Designing a minibinder against a DUF3846 domain-containing protein

The target is a DUF3846 domain-containing protein: MTKSNMVTMVTVKASGEIVEAEVAINNLRAFQTAVGGDIQVIPYCELFEHKDIIRKCIALCDEEGKLKGKPVNRTATAMWHRGLAERLGAFRMDVLVGDIAFVFGDPEIMAQF

The starting binder is: NEISEEELEELFEKMSAEEIFDYIIKKYGIEYDPDDPKYQYFEQLLLSLIDAAMELVKKSEEIKIKTLKWFRKNLKLIIEAMKEFRKENQ

Predicted structure:
């Protein structure tokens, strides 16, 4: 039986394209490559619907995405705004830029993040 | 003058996000330059809010009622920000 440290990473690209991969939880480079820079955790973006199942997730962006002039990610921004509305009844007058990675998996493995 | 919750519900049911955006801009008399990066950010911000609202209103009647109020409140904030930006650039 294969012992797993694998999690699912779904990358929502600024284009709207969605890419899914299995990655090791300790493979920082995979997460950095997905967002195109040093990673930053996006607050209040903690649920992701995957194959009709709502998963608790960690959402990652490029820490320097706005400084780099990356394009607005309309799809991910809408997901973030939806989460703020559902969880807090809140709004941030702000956008997400660049490619956004949503990471989820076994709670014991995700706890290592 | 403001878009009512009933009107918003109808818009979300009948129109695309882009059509709703255009309707709002015309309704509130917003003049903007689509090539100005600041207006492009406001455009993407409002489109993202519309996208979020369109998904939320489909979930349940309770969520829809909350969403319509939430959207109207935040639409006012965005519209006021766009108007203030225009004043600063005249």

All structures here are computed, and every effect on binding is judged from those predictions rather than measured.

The first design makes the swaps Tyr41Trp/Leu77Gln/Phe85Tyr in the binder. Tyr41, in helix 3, rests on target Val95; in helix 4, Leu77 grazes target Met93 and Phe85 has no lasting contact. Predicted affinity improves, and this becomes the baseline, the design on which further swaps are made. Trp41 covers target Met93, Asp94 and Val95, and binder Leu49 gains target His81. Gln77 touches the target only lightly and Tyr85 stays clear, so the broader ring at 41 is the likeliest contributor, though it is not tested alone.

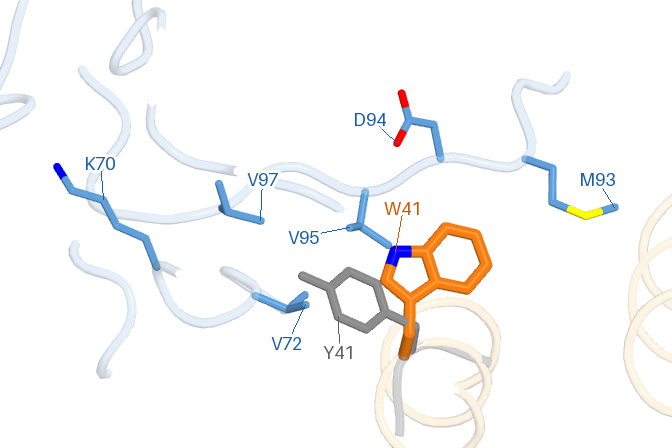
Tyr41Trp, with the old side chain gray, the new one orange, and target residues including Met93, Asp94 and Val95 blue. Here and below, any dashes link polar atoms that lie close in one sampled model; the text goes by what most predictions agree on, which may be fewer bonds.

Next comes Met15Tyr/Asn74Gly. Binder Met15 lies in a loop without steady target contact, while Asn74, in helix 4, leans on target Phe91. Modelled binding improves, and both swaps join the baseline. Tyr15 remains off the interface and Gly74 only brushes target Phe91, but binder Leu45 and Trp70 now reach target His81. Removing a side chain may let the helices settle closer, although an indirect effect of Tyr15 is possible.

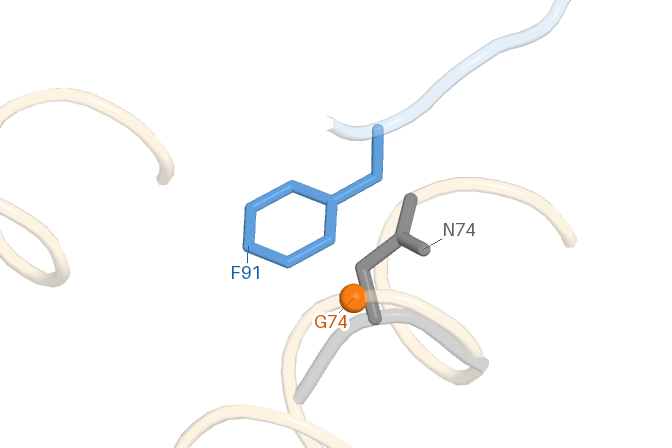
Asn74Gly beside target Phe91.

Leu45Phe/Ser48Phe/Trp70Tyr changes three central residues. Leu45 contacts target His81, Phe91, Met93 and Val95. Ser48 hydrogen-bonds to the target backbone at Arg74, as Trp70 does at Ala90. Computed binding falls far below the baseline, which is kept. The binder cannot be placed reliably, so its contacts are unknown; two bulky rings on helix 3 may crowd a close fit.

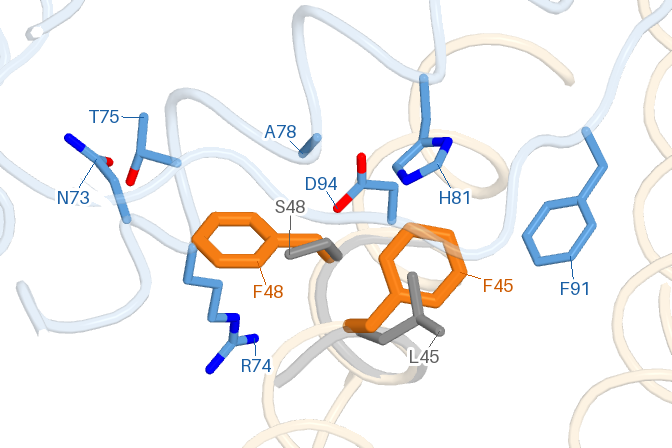
Leu45Phe/Ser48Phe laid onto the baseline pose, near target Arg74, Ala78, His81 and Phe91.

In Ala52Gly/Ile78Trp/Ala81Val, the original Ala52 nestles against target Ala78, His81 and Arg82, while binder Ile78 and Ala81 meet target Phe91 and Met93, respectively. This variant's predicted binding is far weaker than the baseline's, and it is dropped. Gly52 scarcely reaches the target, Trp78 joins Val81 on target Met93, and binder Leu45 and Leu49 lose target His81. Trimming one helix while thickening the other may tilt the binder.

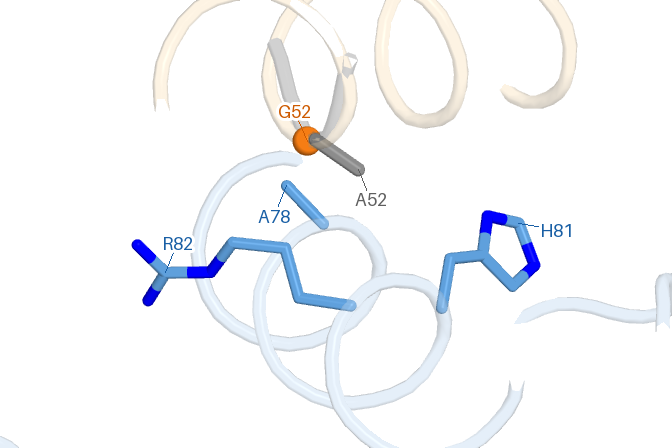
Ala52Gly with target Ala78, His81 and Arg82.

Ser48Asp/Gly74Ala/Ala81Leu enlarges three small residues: Ser48 against target Thr77 and Ala78, Gly74 near target Phe91, and Ala81 on target Met93. Per the model, recognition is probably badly impaired, so the baseline stands. No dependable arrangement emerges. Burying a carboxylate is costly, and that or the added bulk could be responsible.

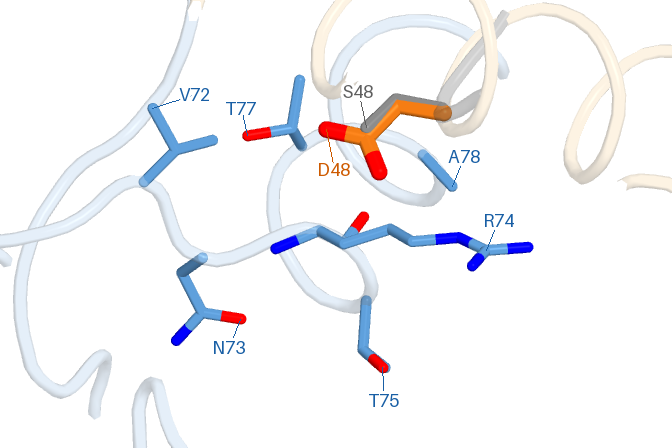
Ser48Asp laid onto the baseline pose, near target Arg74, Thr77 and Ala78.

Leu56Gly/Gly74Asn/Gln77Phe removes a leucine lying against target Arg82 and Glu86 and changes two binder neighbors of target Phe91. The swaps are predicted to weaken binding greatly and are discarded. Asn74 regains its contact with target Phe91, but Gly56 and Phe77 make only glancing contacts, and binder Lys59 trades its salt bridge with target Glu86 for one with target Glu49. Glycine plausibly costs both packing and stability in helix 3.

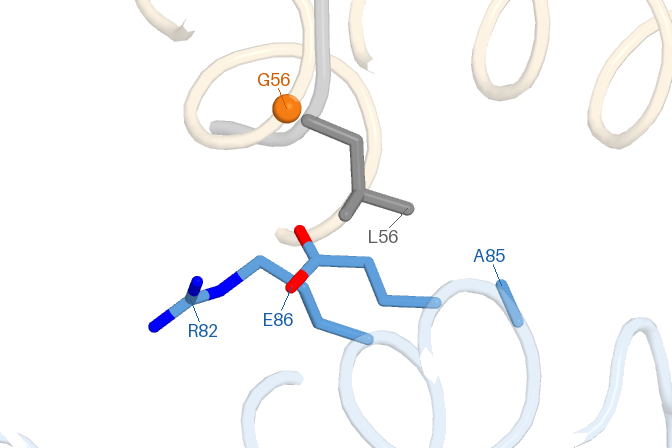
Leu56Gly with target Arg82, Ala85 and Glu86.

Ala52Trp/Gln77Met replaces the alanine facing target Ala78, His81 and Arg82 and the glutamine on target Phe91. Predicted affinity drops sharply, and neither swap is kept. Met77 holds the same partner, whereas Trp52 reaches target Ala85 and leaves His81. Binder Leu56 and Lys59 both lose target Glu86, and binder Glu55 approaches the like-charged target Glu49. The large ring seems to push helix 3 out of position.

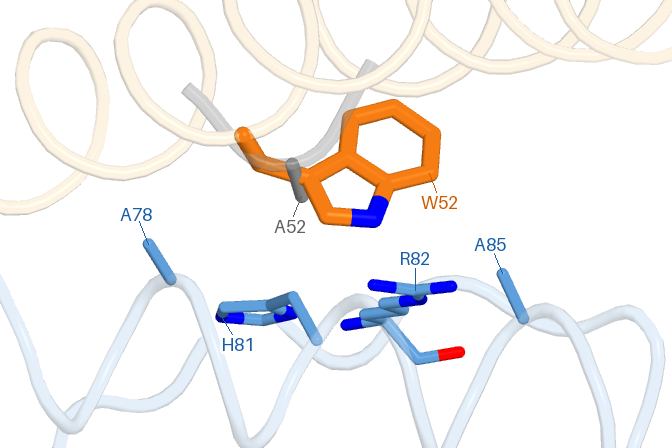
Ala52Trp with target Ala78, His81, Arg82 and Ala85.

Ala17Val/Trp70His alters a helix 2 alanine that skims target Arg74 and the tryptophan spanning target His81, Ala85 and Ala90. Modelled binding deteriorates severely, leaving the baseline in place. Val17 remains peripheral, while His70 moves to target Gly89 and Phe91, hydrogen-bonding to the Gly89 backbone. Binder Glu18 loses its salt bridge to target Arg74. A new hydrogen bond apparently cannot replace tryptophan's broad surface.

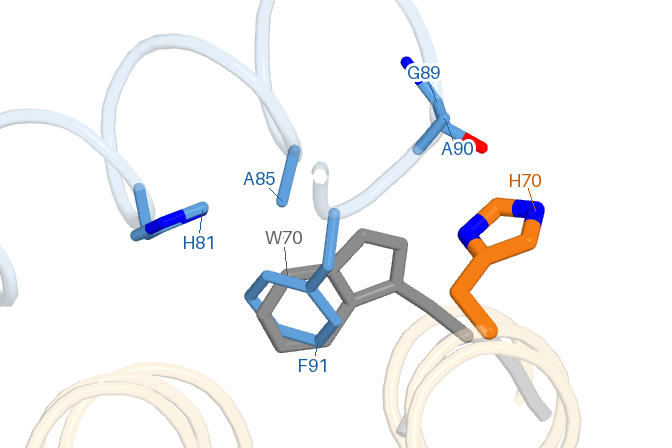
Trp70His with target His81, Ala85, Gly89, Ala90 and Phe91.

Asp51Pro/Gln77His replaces a salt-bridge partner of target Arg74 and the glutamine against target Phe91. Computed binding is far poorer than the baseline's, and the pair is set aside. The complex is too uncertain to read, but proline removes the negative charge and probably disrupts helix 3, since it cannot donate a backbone hydrogen bond.

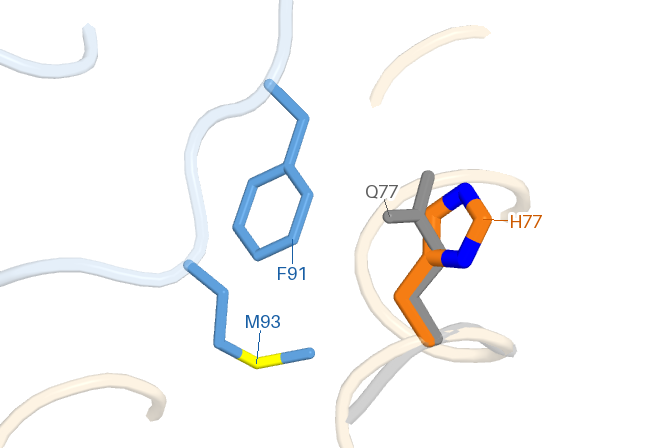
Gln77His laid onto the baseline pose, near target Phe91 and Met93.

Trp41Leu/Leu45Val shrinks two residues that share target Met93 and Val95. This variant is expected to bind far more weakly than the baseline and is not retained. Leu41 keeps only target Val95; Val45 touches target Phe91, Met93 and Asp94 but no longer His81. Binder Leu49 and Trp70 also lose that histidine. Greasy side chains evidently need enough reach to fill this surface.

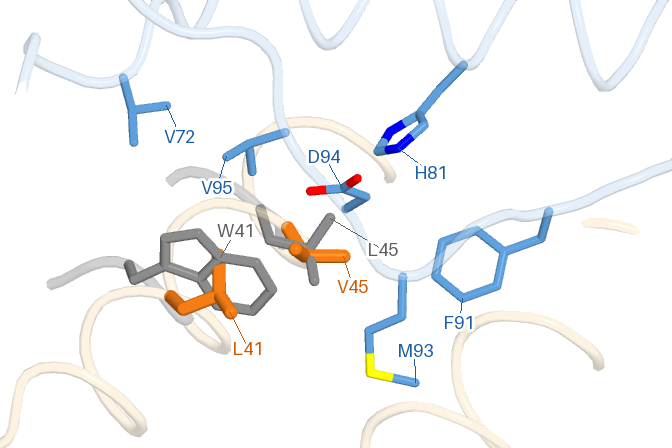
Trp41Leu/Leu45Val with target His81, Phe91, Met93, Asp94 and Val95.

In Leu47Asn/Glu55Met/Ala81Gly, the outgoing Leu47 lies along target Arg74, Glu55 grazes target Arg82, and Ala81 meets target Met93. Per the model, recognition is probably impaired, and the baseline stays. Met55 settles against target Ala78 and Arg82 and Asn47 keeps its partner, but Gly81 loses contact and binder Glu18 loses its salt bridge. The added packing seems not to repay these losses.

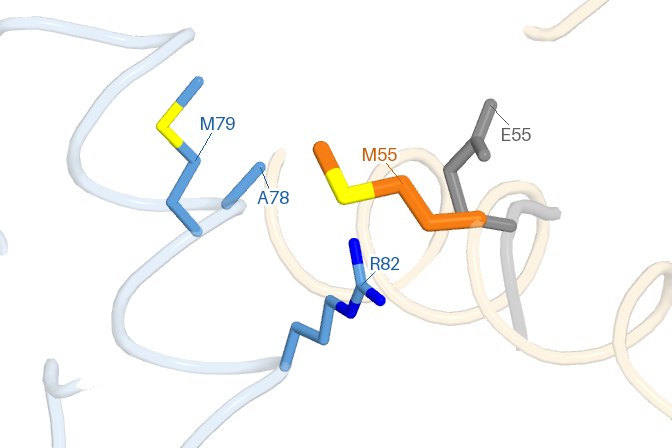
Glu55Met with target Ala78, Met79 and Arg82.

Glu18Tyr/Leu45Asp/Gly74Leu changes the glutamate paired with target Arg74, the leucine amid target His81, Phe91, Met93 and Val95, and the glycine beside target Phe91. These swaps greatly weaken predicted binding and are left behind. No trustworthy placement is found. A charge in the hydrophobic center is a strong suspect, though removing the salt bridge or adding bulk at 74 could also matter.

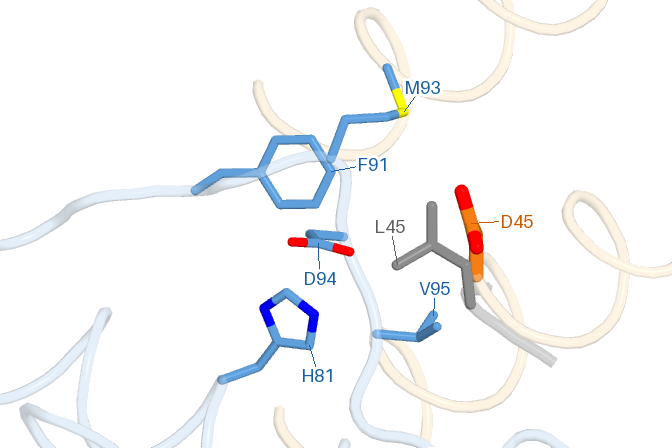
Leu45Asp laid onto the baseline pose, near target His81, Phe91, Met93 and Val95.

Trp41Arg/Gln44Tyr/Gly74Asn replaces the ring over target Met93, Asp94 and Val95, the glutamine on target Val72, and the glycine near target Phe91. Predicted affinity falls steeply, so none is adopted. Tyr44 contacts target Val72 and Arg74, and Asn74 contacts target Phe91, but Arg41 merely brushes target Val95 and Val97. Binder Leu45 and Leu49 lose target His81. Arginine is probably a poor substitute for the flat aromatic surface, and asparagine may again hold the helices away.

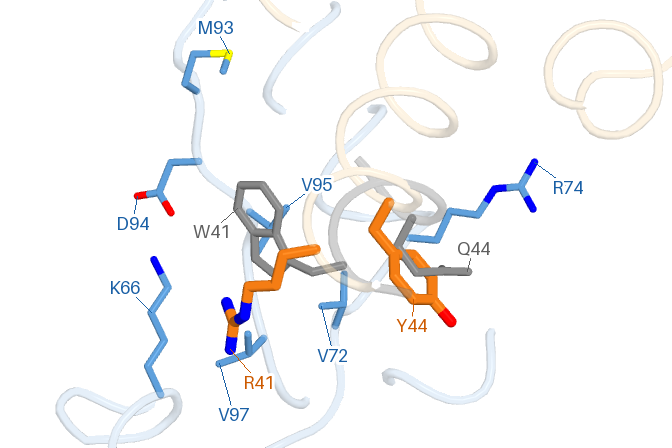
Trp41Arg/Gln44Tyr with target Val72, Arg74, Met93, Val95 and Val97.

In Ala17Pro/Leu49Ile/Ala52Ile, Ala17 starts at the edge of target Arg74, Leu49 on target His81 and Phe91, and Ala52 on target Ala78, His81 and Arg82. Modelled binding deteriorates, and the baseline is unchanged. Pro17 and Ile49 preserve their contacts, but Ile52 loses target His81, and binder Leu56 and Lys59 part from target Glu86. The resemblance to Ala52Trp suggests crowding at 52.

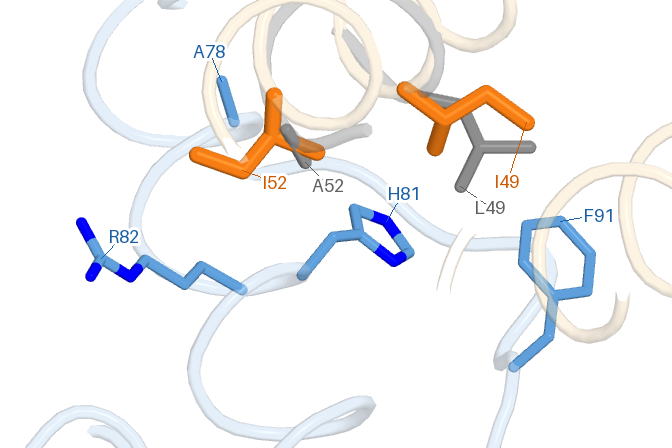
Leu49Ile/Ala52Ile with target Ala78, His81, Arg82 and Phe91.

Gln44Glu/Leu56Ala/Glu88Lys alters the glutamine on target Val72, the leucine on target Arg82 and Glu86, and a helix 4 glutamate without steady contact. Computed binding drops far below the baseline, which remains. The model settles on no reliable complex. Alanine favors helices, so lost packing at 56 would explain this and the earlier glycine result together, but the charge changes may contribute.

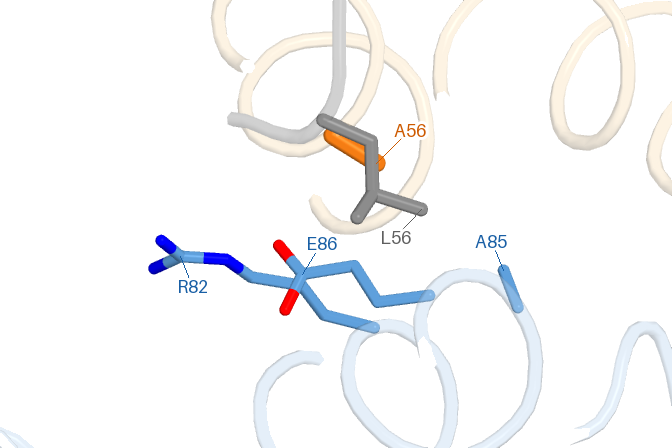
Leu56Ala with target Arg82, Ala85 and Glu86.

Leu47Met/Glu55Lys/Trp70Ala changes the binder's neighbors of target Arg74 and Arg82, plus the ring on target His81, Ala85 and Ala90. This variant's predicted binding is far weaker than the baseline's, and it is rejected. Its contacts cannot be assigned. Removing the ring probably leaves a gap, and Lys55 may be repelled by target Arg82.

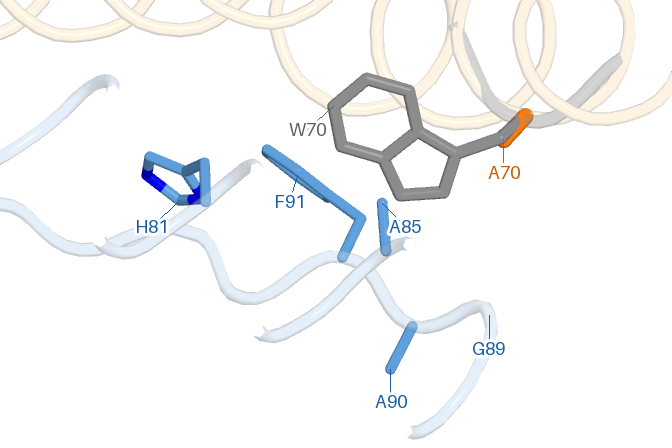
Trp70Ala laid onto the baseline pose, near target His81, Ala85 and Ala90.

Ser48Ala/Leu49Val replaces the serine bonded to the backbone of target Arg74 and shortens the leucine on target His81 and Phe91. Per the model, recognition probably stays about the same, and with no clear gain the baseline is kept. Ala48 still fits against target Thr77 and Ala78, and Val49 retains both partners. Set beside the phenylalanine and aspartate designs, this suggests that being small and uncharged matters more at 48 than the hydrogen bond.

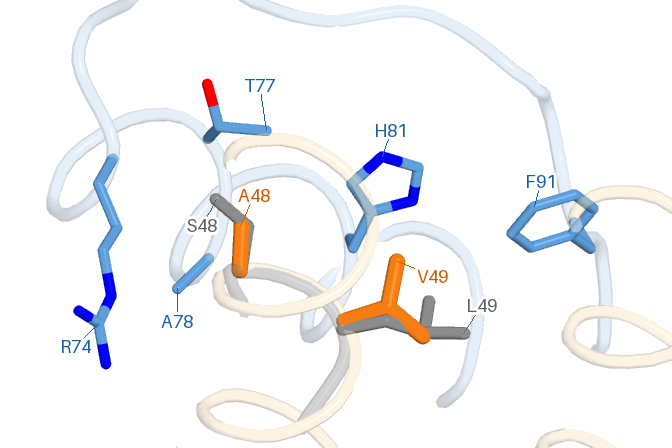
Ser48Ala/Leu49Val with target Arg74, Thr77, Ala78, His81 and Phe91.

Ala52Arg/Glu55Asp changes the alanine against target Ala78, His81 and Arg82 and the glutamate skimming that arginine. The pair is predicted to weaken binding greatly and is dropped. Arg52 touches target Ala78 and Arg82, Asp55 makes no steady contact, and binder Lys59 loses its salt bridge. Bulk at 52 is again a likely cause, perhaps worsened by positive charge beside target Arg82.

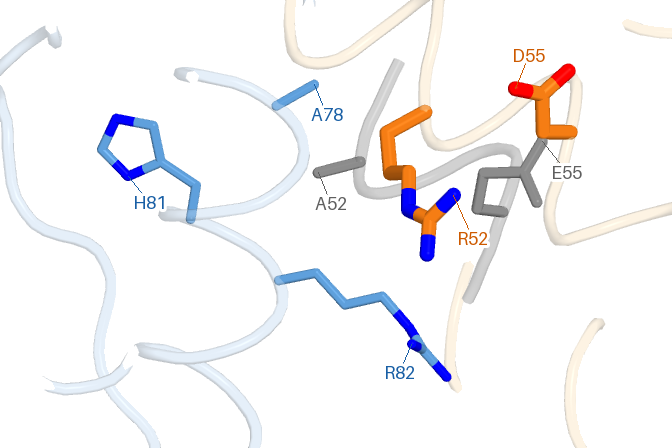
Ala52Arg/Glu55Asp with target Ala78, His81 and Arg82.

Ala17Leu/Ala52Asp/Glu55Asp revisits those two positions near target Arg82 and adds the alanine bordering target Arg74. Predicted affinity is greatly reduced, and the swaps are not kept. With no reliable structure, contacts cannot explain the result, though the snug site at 52 probably accommodates a carboxylate poorly.

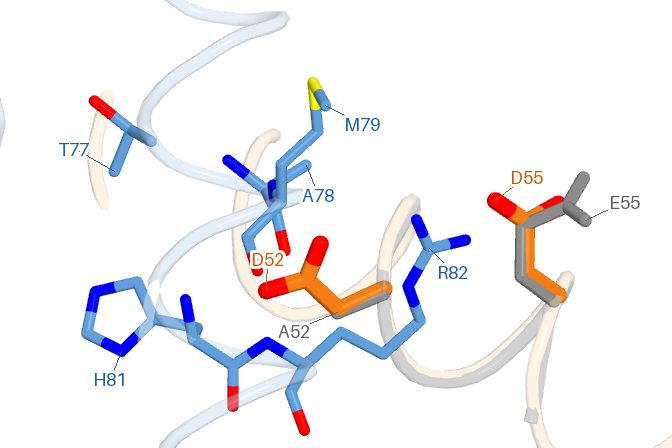
Ala52Asp/Glu55Asp laid onto the baseline pose, near target Ala78, His81 and Arg82.

The best design overall is the second, carrying Met15Tyr/Tyr41Trp/Asn74Gly/Leu77Gln/Phe85Tyr. It is predicted to bind far better than the start, with a confidently modelled interface.

Its sequence is: NEISEEELEELFEKYSAEEIFDYIIKKYGIEYDPDDPKYQWFEQLLLSLIDAAMELVKKSEEIKIKTLKWFRKGLKQIIEAMKEYRKENQ

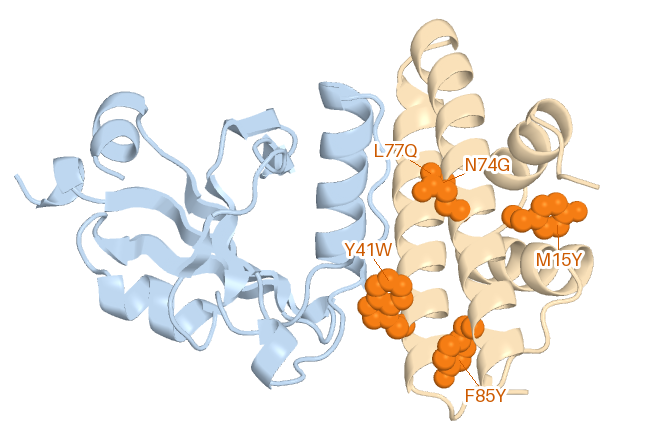
The final complex, with the target pale blue, the binder pale orange, and side chains that differ from the start as orange spheres.

The predictions favor a binder whose helices 3 and 4 cover target His81 and the loop around Phe91, Met93 and Val95 with well-fitted hydrophobic side chains. That means tryptophans at binder positions 41 and 70 and leucine at 45, supported by Leu49, Ile78 and Ala81, with valine apparently tolerated at 49. Where the proteins approach closely, small binder residues are favored: serine or alanine at 48, alanine at 52 and glycine at 74. Around this core, binder Glu18 and Asp51 pair with target Arg74, while binder Leu56 lies against target Arg82 and Glu86, and binder Lys59 pairs with that glutamate.

The predictions argue against charge at binder positions 45, 48 or 52, bulk at the small positions, smaller replacements for either tryptophan or Leu56, and glycine or proline within helix 3. Because every design combines swaps, these preferences are inferences from recurring patterns, not isolated effects.